# Nanobody design against a Streptomyces SsgA family regulator

The target is an SsgA family regulator of sporulation and cell division from Streptomyces, possibly a single domain of the protein. The binder is a nanobody, and both chains are numbered sequentially, not by an antibody scheme.

Target sequence: MSTPVDATFCYDVDDPFVVRAEFRPMHDSSVTWDLGRDLLDSGTKDTAGAGEVRVWPLLADRGDNSVFLRIGPPRASALFEIDLSGLRAWLRRTYLHVPRGSEADRIDWGALARRLLTDS

Starting nanobody: EVQLVESGGGLVQTGDSLRLSCAASGSTLDAMLTAWFRQAPGKQRELVARVHGLDVTDYADFAKVRFTISRDTAKQTVYLQMSSLRPEDTAVYYCAVYYRKRAYWGQGTQVTVSS

Computed backbone of the complex, before any changes:
Amino acid sequence: MSTPVDATFCYDVDDPFVVRAEFRPMHDSSVTWDLGRDLLDSGTKDTAGAGEVRVWPLLADRGDNSVFLRIGPPRASALFEIDLSGLRAWLRRTYLHVPRGSEADRIDWGALARRLLTDS
Amino acid sequence: EVQLVESGGGLVQTGDSLRLSCAASGSTLDAMLTAWFRQAPGKQRELVARVHGLDVTDYADFAKVRFTISRDTAKQTVYLQMSSLRPEDTAVYYCAVYYRKRAYWGQGTQVTVSS
């Protein structure tokens, strides 16, 4: 069953693979998930899934298009409904800041590899 | 917190194939940049292959022909399929993940290739 609630999406260019989805039923409480940016983008076009996450669009002729996001195991999942055009516009802005395929360029692999040598 | 457990290493002969596995927990693999590194005795740890997004992969030059990185997001597992193994592939192989501005590493699995 879908649950339309206030939702906020956050994108940090220093964490370029991740979109944080925050749902706030009340102003002093929230539930958050980290979602793959490319998974979420793919789900605006056709059903996409990874692990316990499923994303798919509802492309209705009546003009009220939605994206559904389901998180959790089959018997204990939460289902959310998101405005399709709003989510697409928001994702497009993230891709203007960090283009698809350029995400890994923001990560210093040399520093990551050297850290293990010094810690061992 | 992300935890990584590698498996599948061992002693093999030149020309053999071997499949390494890395089980991940803590978040979904589509939200992570996942990589295999290796470290031979006396050498710096070097990138072997990486995967992110919707199976976008990249390989070190030495691995491009002989190794394949893949993942199964339903099982939260990343694989390194190695073929045509050579003695110079002998190393400890590490699974690594970059997630939420942090790097996570497994303990490594030894691969030894005898001539």

The site combines a hydrophobic surface (target Phe17, Trp109 and Leu112) with an acidic region (target Asp12, Asp14, Asp15 and Asp34). At the start, CDR1, CDR2 and the framework cover much of the former, while CDR3 reaches both. All structures are computed, and every gain or loss of binding is a prediction, not a measurement. Each candidate is compared with its parent, the best design so far.

## 1. Candidate L33A/R50Q

As a result of L33A/R50Q, predicted affinity rises. In CDR1, Ala33 keeps leucine's contact with target Phe17 but no longer reaches Trp109. In CDR2, Gln50 hydrogen-bonds to that tryptophan, against which arginine had packed. Smaller, uncharged side chains may fit better around the indole, although the two effects cannot be separated. This candidate becomes the parent.

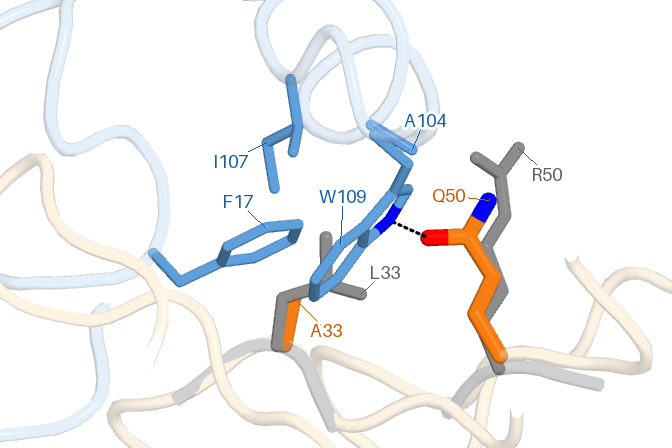
L33A/R50Q near target Phe17 and Trp109, with old side chains gray, new ones orange and target residues blue. Dashes in these pictures mark polar contacts in a single prediction; the discussion ignores those that don't recur across predictions.

## 2. Candidate H52Y/A103L

When H52Y/A103L is introduced, modelled binding declines. Tyr52 in CDR2 touches target Phe17 and Ala104, as histidine did. Leu103 in CDR3 extends from target Leu112 to Trp109 and Leu116, while binder Ala96 loses Trp109. These contacts do not readily explain the decline, and the parent stays.

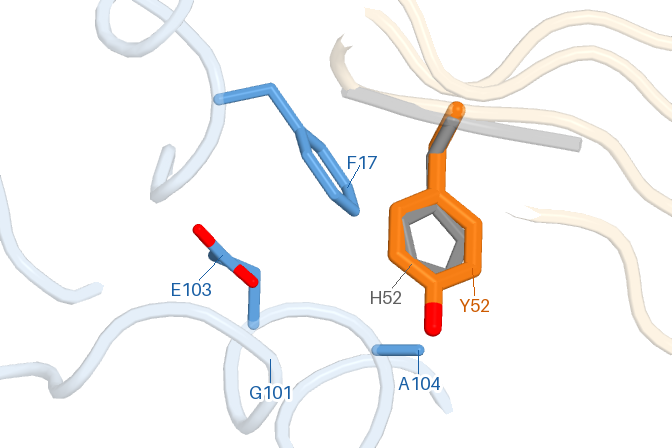
H52Y beside target Phe17, Gly101, Glu103 and Ala104.

## 3. Candidate G53A/R100Y

G53A/R100Y renders the binder much less sticky in the prediction. Ala53 in CDR2 gains packing on target Asp38. Tyr100 in CDR3 keeps a backbone hydrogen bond to target Asp15 and lies against Arg20, but gives up arginine's salt bridge to Asp34. Binder Asp30 also loses its hydrogen bond to the target's Gly36 backbone. The lost polar contacts plausibly outweigh relief from the like charge of target Arg20.

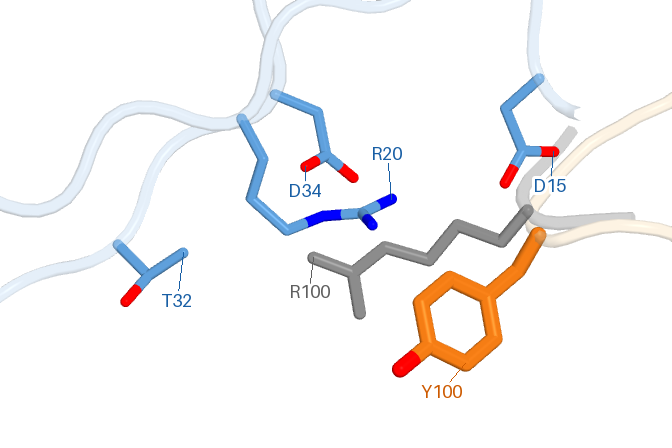
R100Y among target Asp15, Arg20 and Asp34.

## 4. Candidate A31E/A35D

Per the model, A31E/A35D probably lowers affinity sharply, and no reliable complex emerges. In the parent's CDR1, Ala31 grazes target Phe17, Val18 and residues 34 to 36, while Ala35 rests on Trp109. Carboxylates in these partly nonpolar surroundings would likely shed water without finding a positive partner.

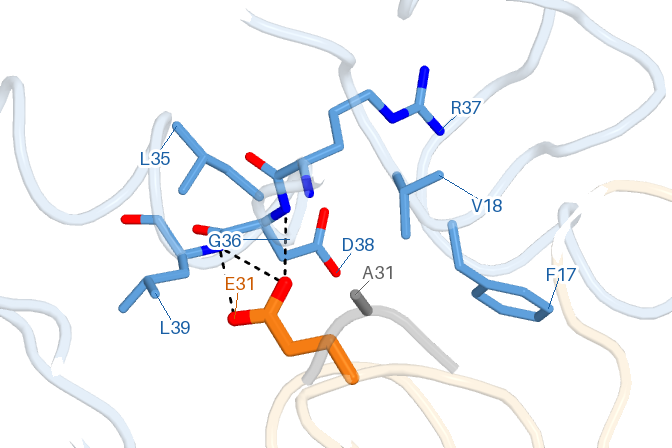
A31E near target Phe17, Val18, Leu35 and Gly36.

## 5. Candidate A96K/Y98I

With A96K/Y98I, much of the predicted affinity is lost. In CDR3, Lys96 only brushes target Trp109, on which alanine packed. Ile98 retains target Trp109 and Leu112 but loses tyrosine's contact with Ile107 and its hydrogen bond to the Asp14 backbone. The binder shifts, and its Asp30 leaves target Ala50. Isoleucine seems too short to span both surfaces, though the lysine may also contribute.

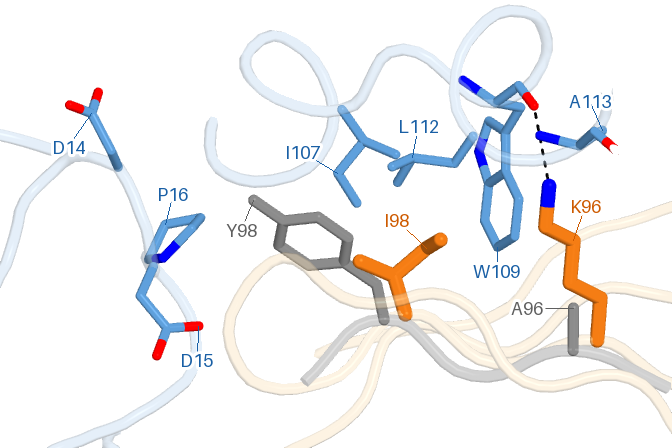
Y98I and A96K near target Asp14, Ile107, Trp109 and Leu112.

## 6. Candidate G53A/Y98W/K101R/A103T

When the parent receives G53A/Y98W/K101R/A103T, computed binding falls steeply. No dependable pose remains, so only the old contacts are informative. Tryptophan removes the hydroxyl of binder Tyr98, and arginine reshapes the side chain that pairs with target Asp12. Positions 53 and 103 gain bulk beside target Asp38 and Leu112, respectively. Any of these could be responsible.

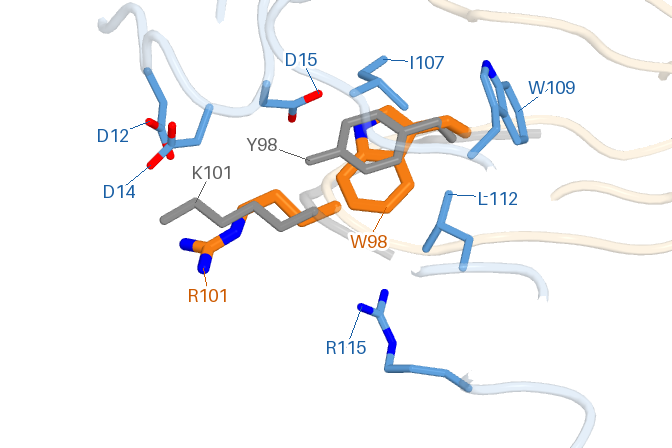
Y98W and K101R near target Asp12, Asp14, Trp109 and Leu112.

## 7. Candidate D30S/A31P/L54W/R100E

D30S/A31P/L54W/R100E makes the modelled binder far less adherent. Ser30 loses aspartate's hydrogen bond to target Gly36 and its packing on Ala50. Pro31 makes only glancing contacts, and Trp54 meets target Asp38 and Leu39, as leucine did. Glu100 forms a salt bridge with target Arg20 but places a negative charge beside Asp34, suggesting that the new ion pair is a poor substitute for the old.

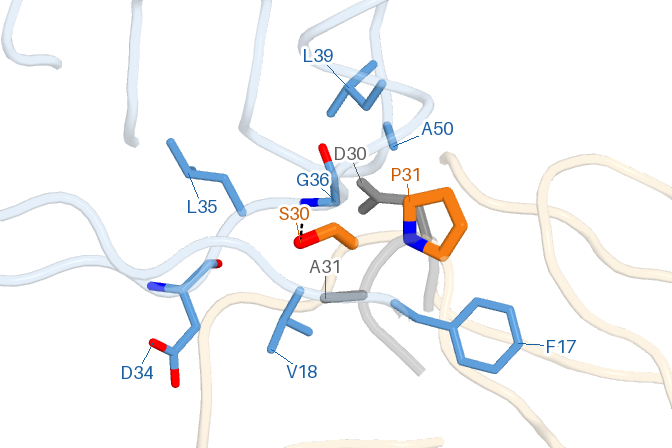
D30S and A31P near target Phe17, Gly36, Leu39 and Ala50.

## 8. Candidate Q50V/A103L

According to the model, Q50V/A103L probably boosts affinity. Val50 trades a hydrogen bond to target Trp109 for nonpolar packing, and Leu103 covers Trp109 as well as Leu112. The pose shifts, bringing framework Leu47 onto target Trp109 and binder His52 onto Glu103. Some features look less favorable: binder Ala35 leaves Trp109, His52 leaves Ala104, Asp30 loses its bond to Gly36, and Asp58 approaches the target's similarly charged Asp105.

Enclosing the tryptophan in aliphatic side chains appears to outweigh these costs. Since A103L also occurs in candidate 2, its value may depend on its neighbors. This candidate becomes the parent.

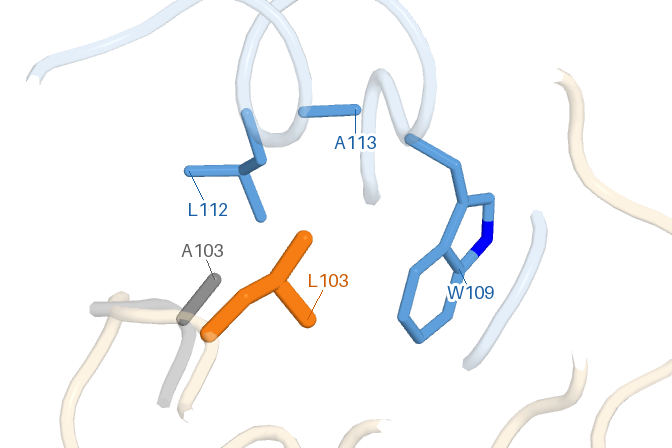
A103L beside target Trp109, Leu112 and Ala113.

## 9. Candidate D30G/L54F/Y98V/L103F

As a result of D30G/L54F/Y98V/L103F, predicted affinity drops greatly, with no credible pose. The parent's Tyr98 touches target Phe17, Ile107, Trp109 and Leu112 while bonding to the Asp14 backbone, a span valine is unlikely to match. Glycine also removes the side chain resting on target Ala50, and rigid rings displace two leucines that already pack against the target.

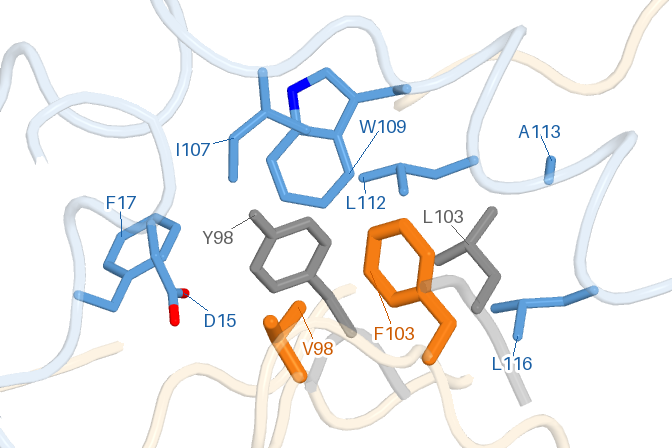
Y98V and L103F near target Phe17, Ile107, Trp109 and Leu112.

## 10. Candidate D30E/G53R

On introducing D30E/G53R, modelled binding declines severely, and the binder cannot be placed with confidence. The parent's Asp30 packs on target Ala50, and its Gly53 lies just within reach of Asp38. Arginine might seem to complement that acid, but there may be no room for it, or for the longer glutamate.

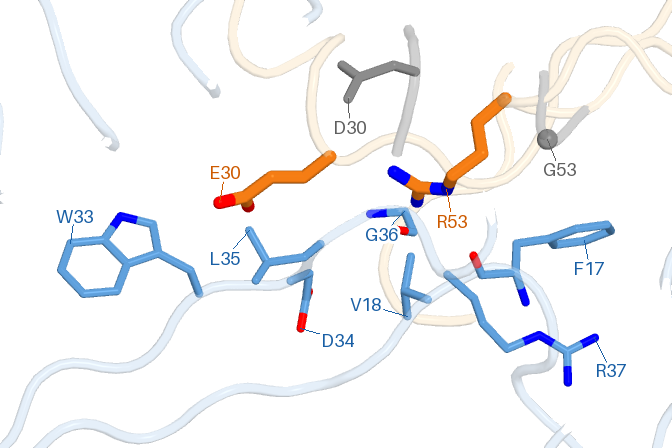
D30E and G53R laid onto the parent's pose, near target Phe17, Asp34 and Gly36.

## 11. Candidate Y98F/R102P

Y98F/R102P leaves the binder much less sticky by prediction. It adopts a different pose, in which Phe98 keeps target Trp109 and Leu112 but exchanges Asp14, Phe17 and Ile107 for Ala113 and Leu116. Pro102 packs on target Leu116, which arginine only skimmed. The missing hydroxyl may release CDR3 from the acidic loop, although proline's backbone constraint could also redirect it.

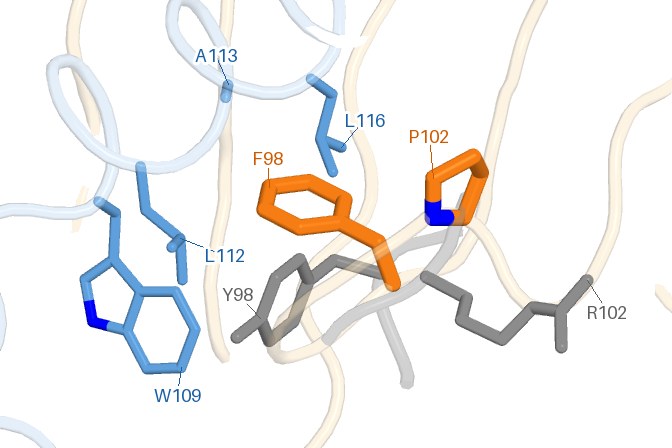
Y98F and R102P near target Trp109, Leu112 and Leu116, with the old binder laid onto the new pose.

## 12. Candidate Y98S/L103A

The model indicates that Y98S/L103A probably weakens affinity greatly. Both positions leave target Trp109 and Leu112: Ser98 hydrogen-bonds to Arg115, and Ala103 meets Leu116 and Asp119. As the binder shifts, its Phe37 also loses target Trp109. New contacts with target Leu39, Gly51 and Val53 apparently cannot offset the loss of hydrophobic cover.

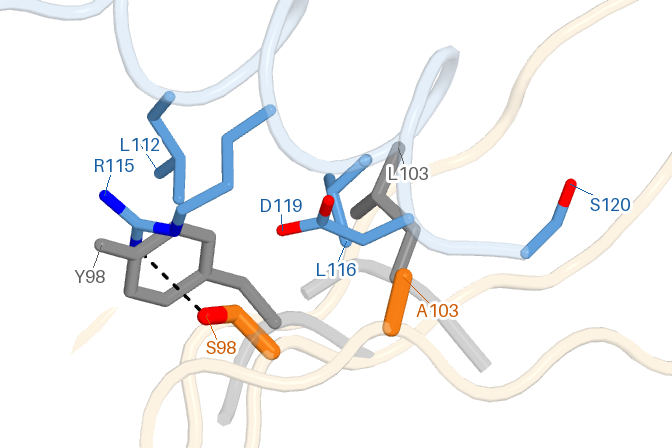
Y98S and L103A near target Leu112, Arg115 and Asp119, with the old binder laid onto the new pose.

## 13. Candidate L29F/H52F/Y98R/L103A

With L29F/H52F/Y98R/L103A, computed affinity suffers a large loss, and no trustworthy complex results. Binder Leu29 had no stable target contact, whereas His52 packed on target Phe17, Gly101 and Glu103. A likely difficulty is that Arg98 brings charge to the hydrophobic surface just as Ala103 withdraws packing from it.

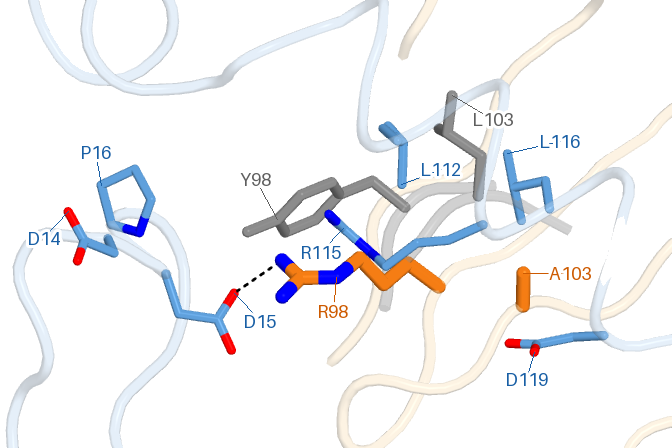
Y98R and L103A near target Asp14, Asp15, Leu112 and Arg115.

## 14. Candidate D30E/A33S/Y98Q/K101T

When D30E/A33S/Y98Q/K101T enters the parent, predicted binding deteriorates markedly, without a settled pose. Thr101 lacks the charge for lysine's salt bridge to target Asp12, Gln98 lacks the aromatic ring, and Ser33 adds polarity beside target Phe17. With Asp30 also lengthened, several parts of the interface are probably disturbed at once.

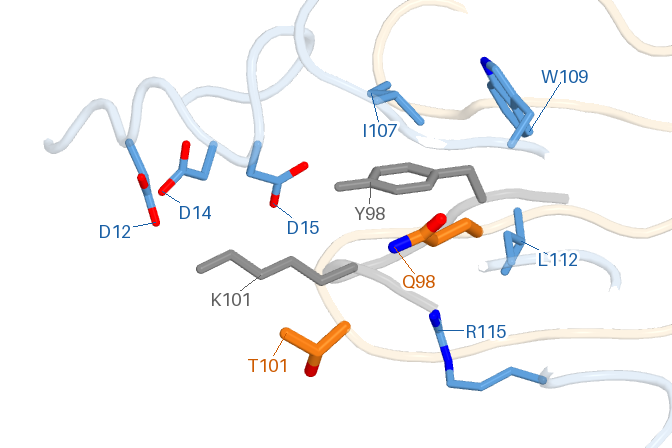
Y98Q and K101T near target Asp12, Asp14, Ile107 and Trp109.

## 15. Candidate Y98F/Y99F/R100H/L103N

In the computed complex, Y98F/Y99F/R100H/L103N renders the binder far less sticky. Phe99 and His100 lose the hydrogen bond and salt bridge that their predecessors made to target Asp34. In a different pose, Phe98 and Asn103 abandon target Trp109 and Leu112, and CDR3 engages Arg115, Leu116 and Asp119. These new contacts seem poor compensation for losing both polar and hydrophobic anchors.

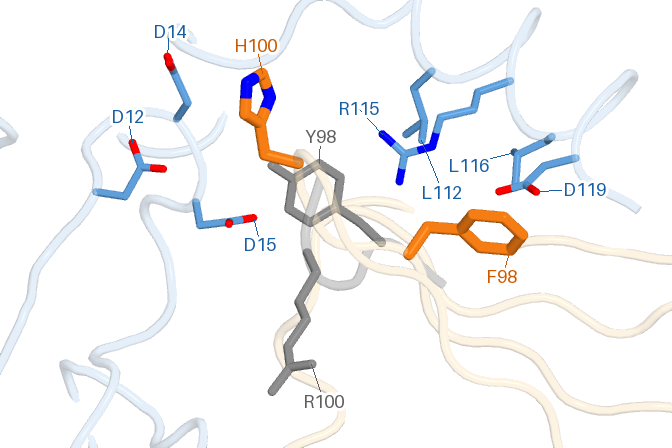
Y98F and R100H near target Asp14, Asp15, Arg115 and Leu116.

## 16. Candidate T28R/H52Y/V56I/R102T

Per the model, T28R/H52Y/V56I/R102T probably raises affinity. Tyr52 keeps target Phe17 and Glu103, adds packing on Ala104, and hydrogen-bonds to Glu103 and the Gly101 backbone. Ile56 packs on the target's Asp38 and Arg100, where valine made only light contacts. Neither Arg28 nor Thr102 steadily touches the target. Binder Tyr98 loses its bond to target Asp14 but forms one to Asp15.

The CDR2 contacts are the likeliest source of the gain, though no replacement is isolated. Tyr52 makes no such hydrogen bonds in candidate 2, so it may need the pose reached in candidate 8. All four replacements are retained.

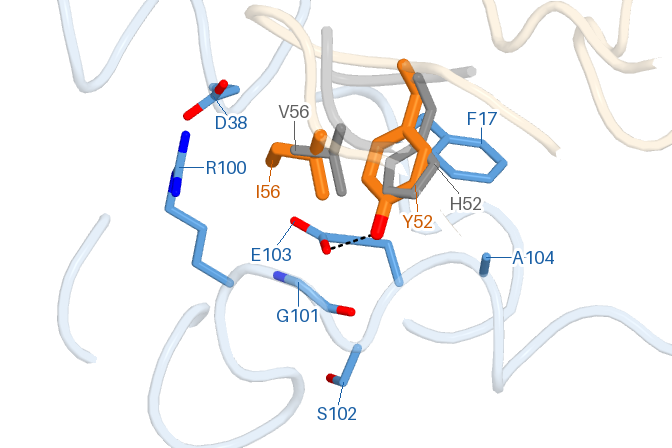
H52Y and V56I near target Phe17, Asp38, Arg100, Gly101 and Glu103.

## What the target asks of a binder

Candidate 16 is the best design overall, with a confidently modelled interface and far better predicted binding than the start. It carries T28R/L33A/R50V/H52Y/V56I/R102T/A103L.

Final nanobody: EVQLVESGGGLVQTGDSLRLSCAASGSRLDAMATAWFRQAPGKQRELVAVVYGLDITDYADFAKVRFTISRDTAKQTVYLQMSSLRPEDTAVYYCAVYYRKTLYWGQGTQVTVSS

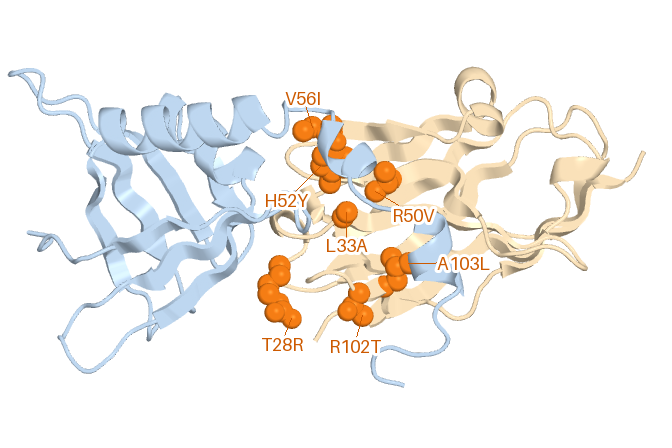
The final complex, with the target pale blue, the binder pale orange and side chains that differ from the start as orange spheres.

The predictions favor a hydrophobic enclosure for target Trp109, supplied by binder Phe37, Leu47, Val50, Tyr98 and Leu103, the last two also covering Leu112. Tyrosine at 98 appears to suit the boundary between this surface and the acidic loop, offering both a ring and a hydroxyl. Every candidate replacing it fares far worse, although none changes it alone.

At the acidic region, the predictions favor binder Tyr99 and Arg100 against target Asp34, and Lys101 against Asp12. In CDR2, they favor Tyr52 bonding to target Gly101 and Glu103, with aliphatic Leu54 and Ile56 beside Asp38. Small Ala33 suffices against target Phe17.

The changes to avoid, all inferred from combined replacements, are charges near target Trp109, added bulk at binder positions 31 and 53, replacement of Asp30, and loss of the CDR3 salt bridges. New contacts toward target Arg115 and Asp119 do not appear to repay leaving Trp109 and Leu112.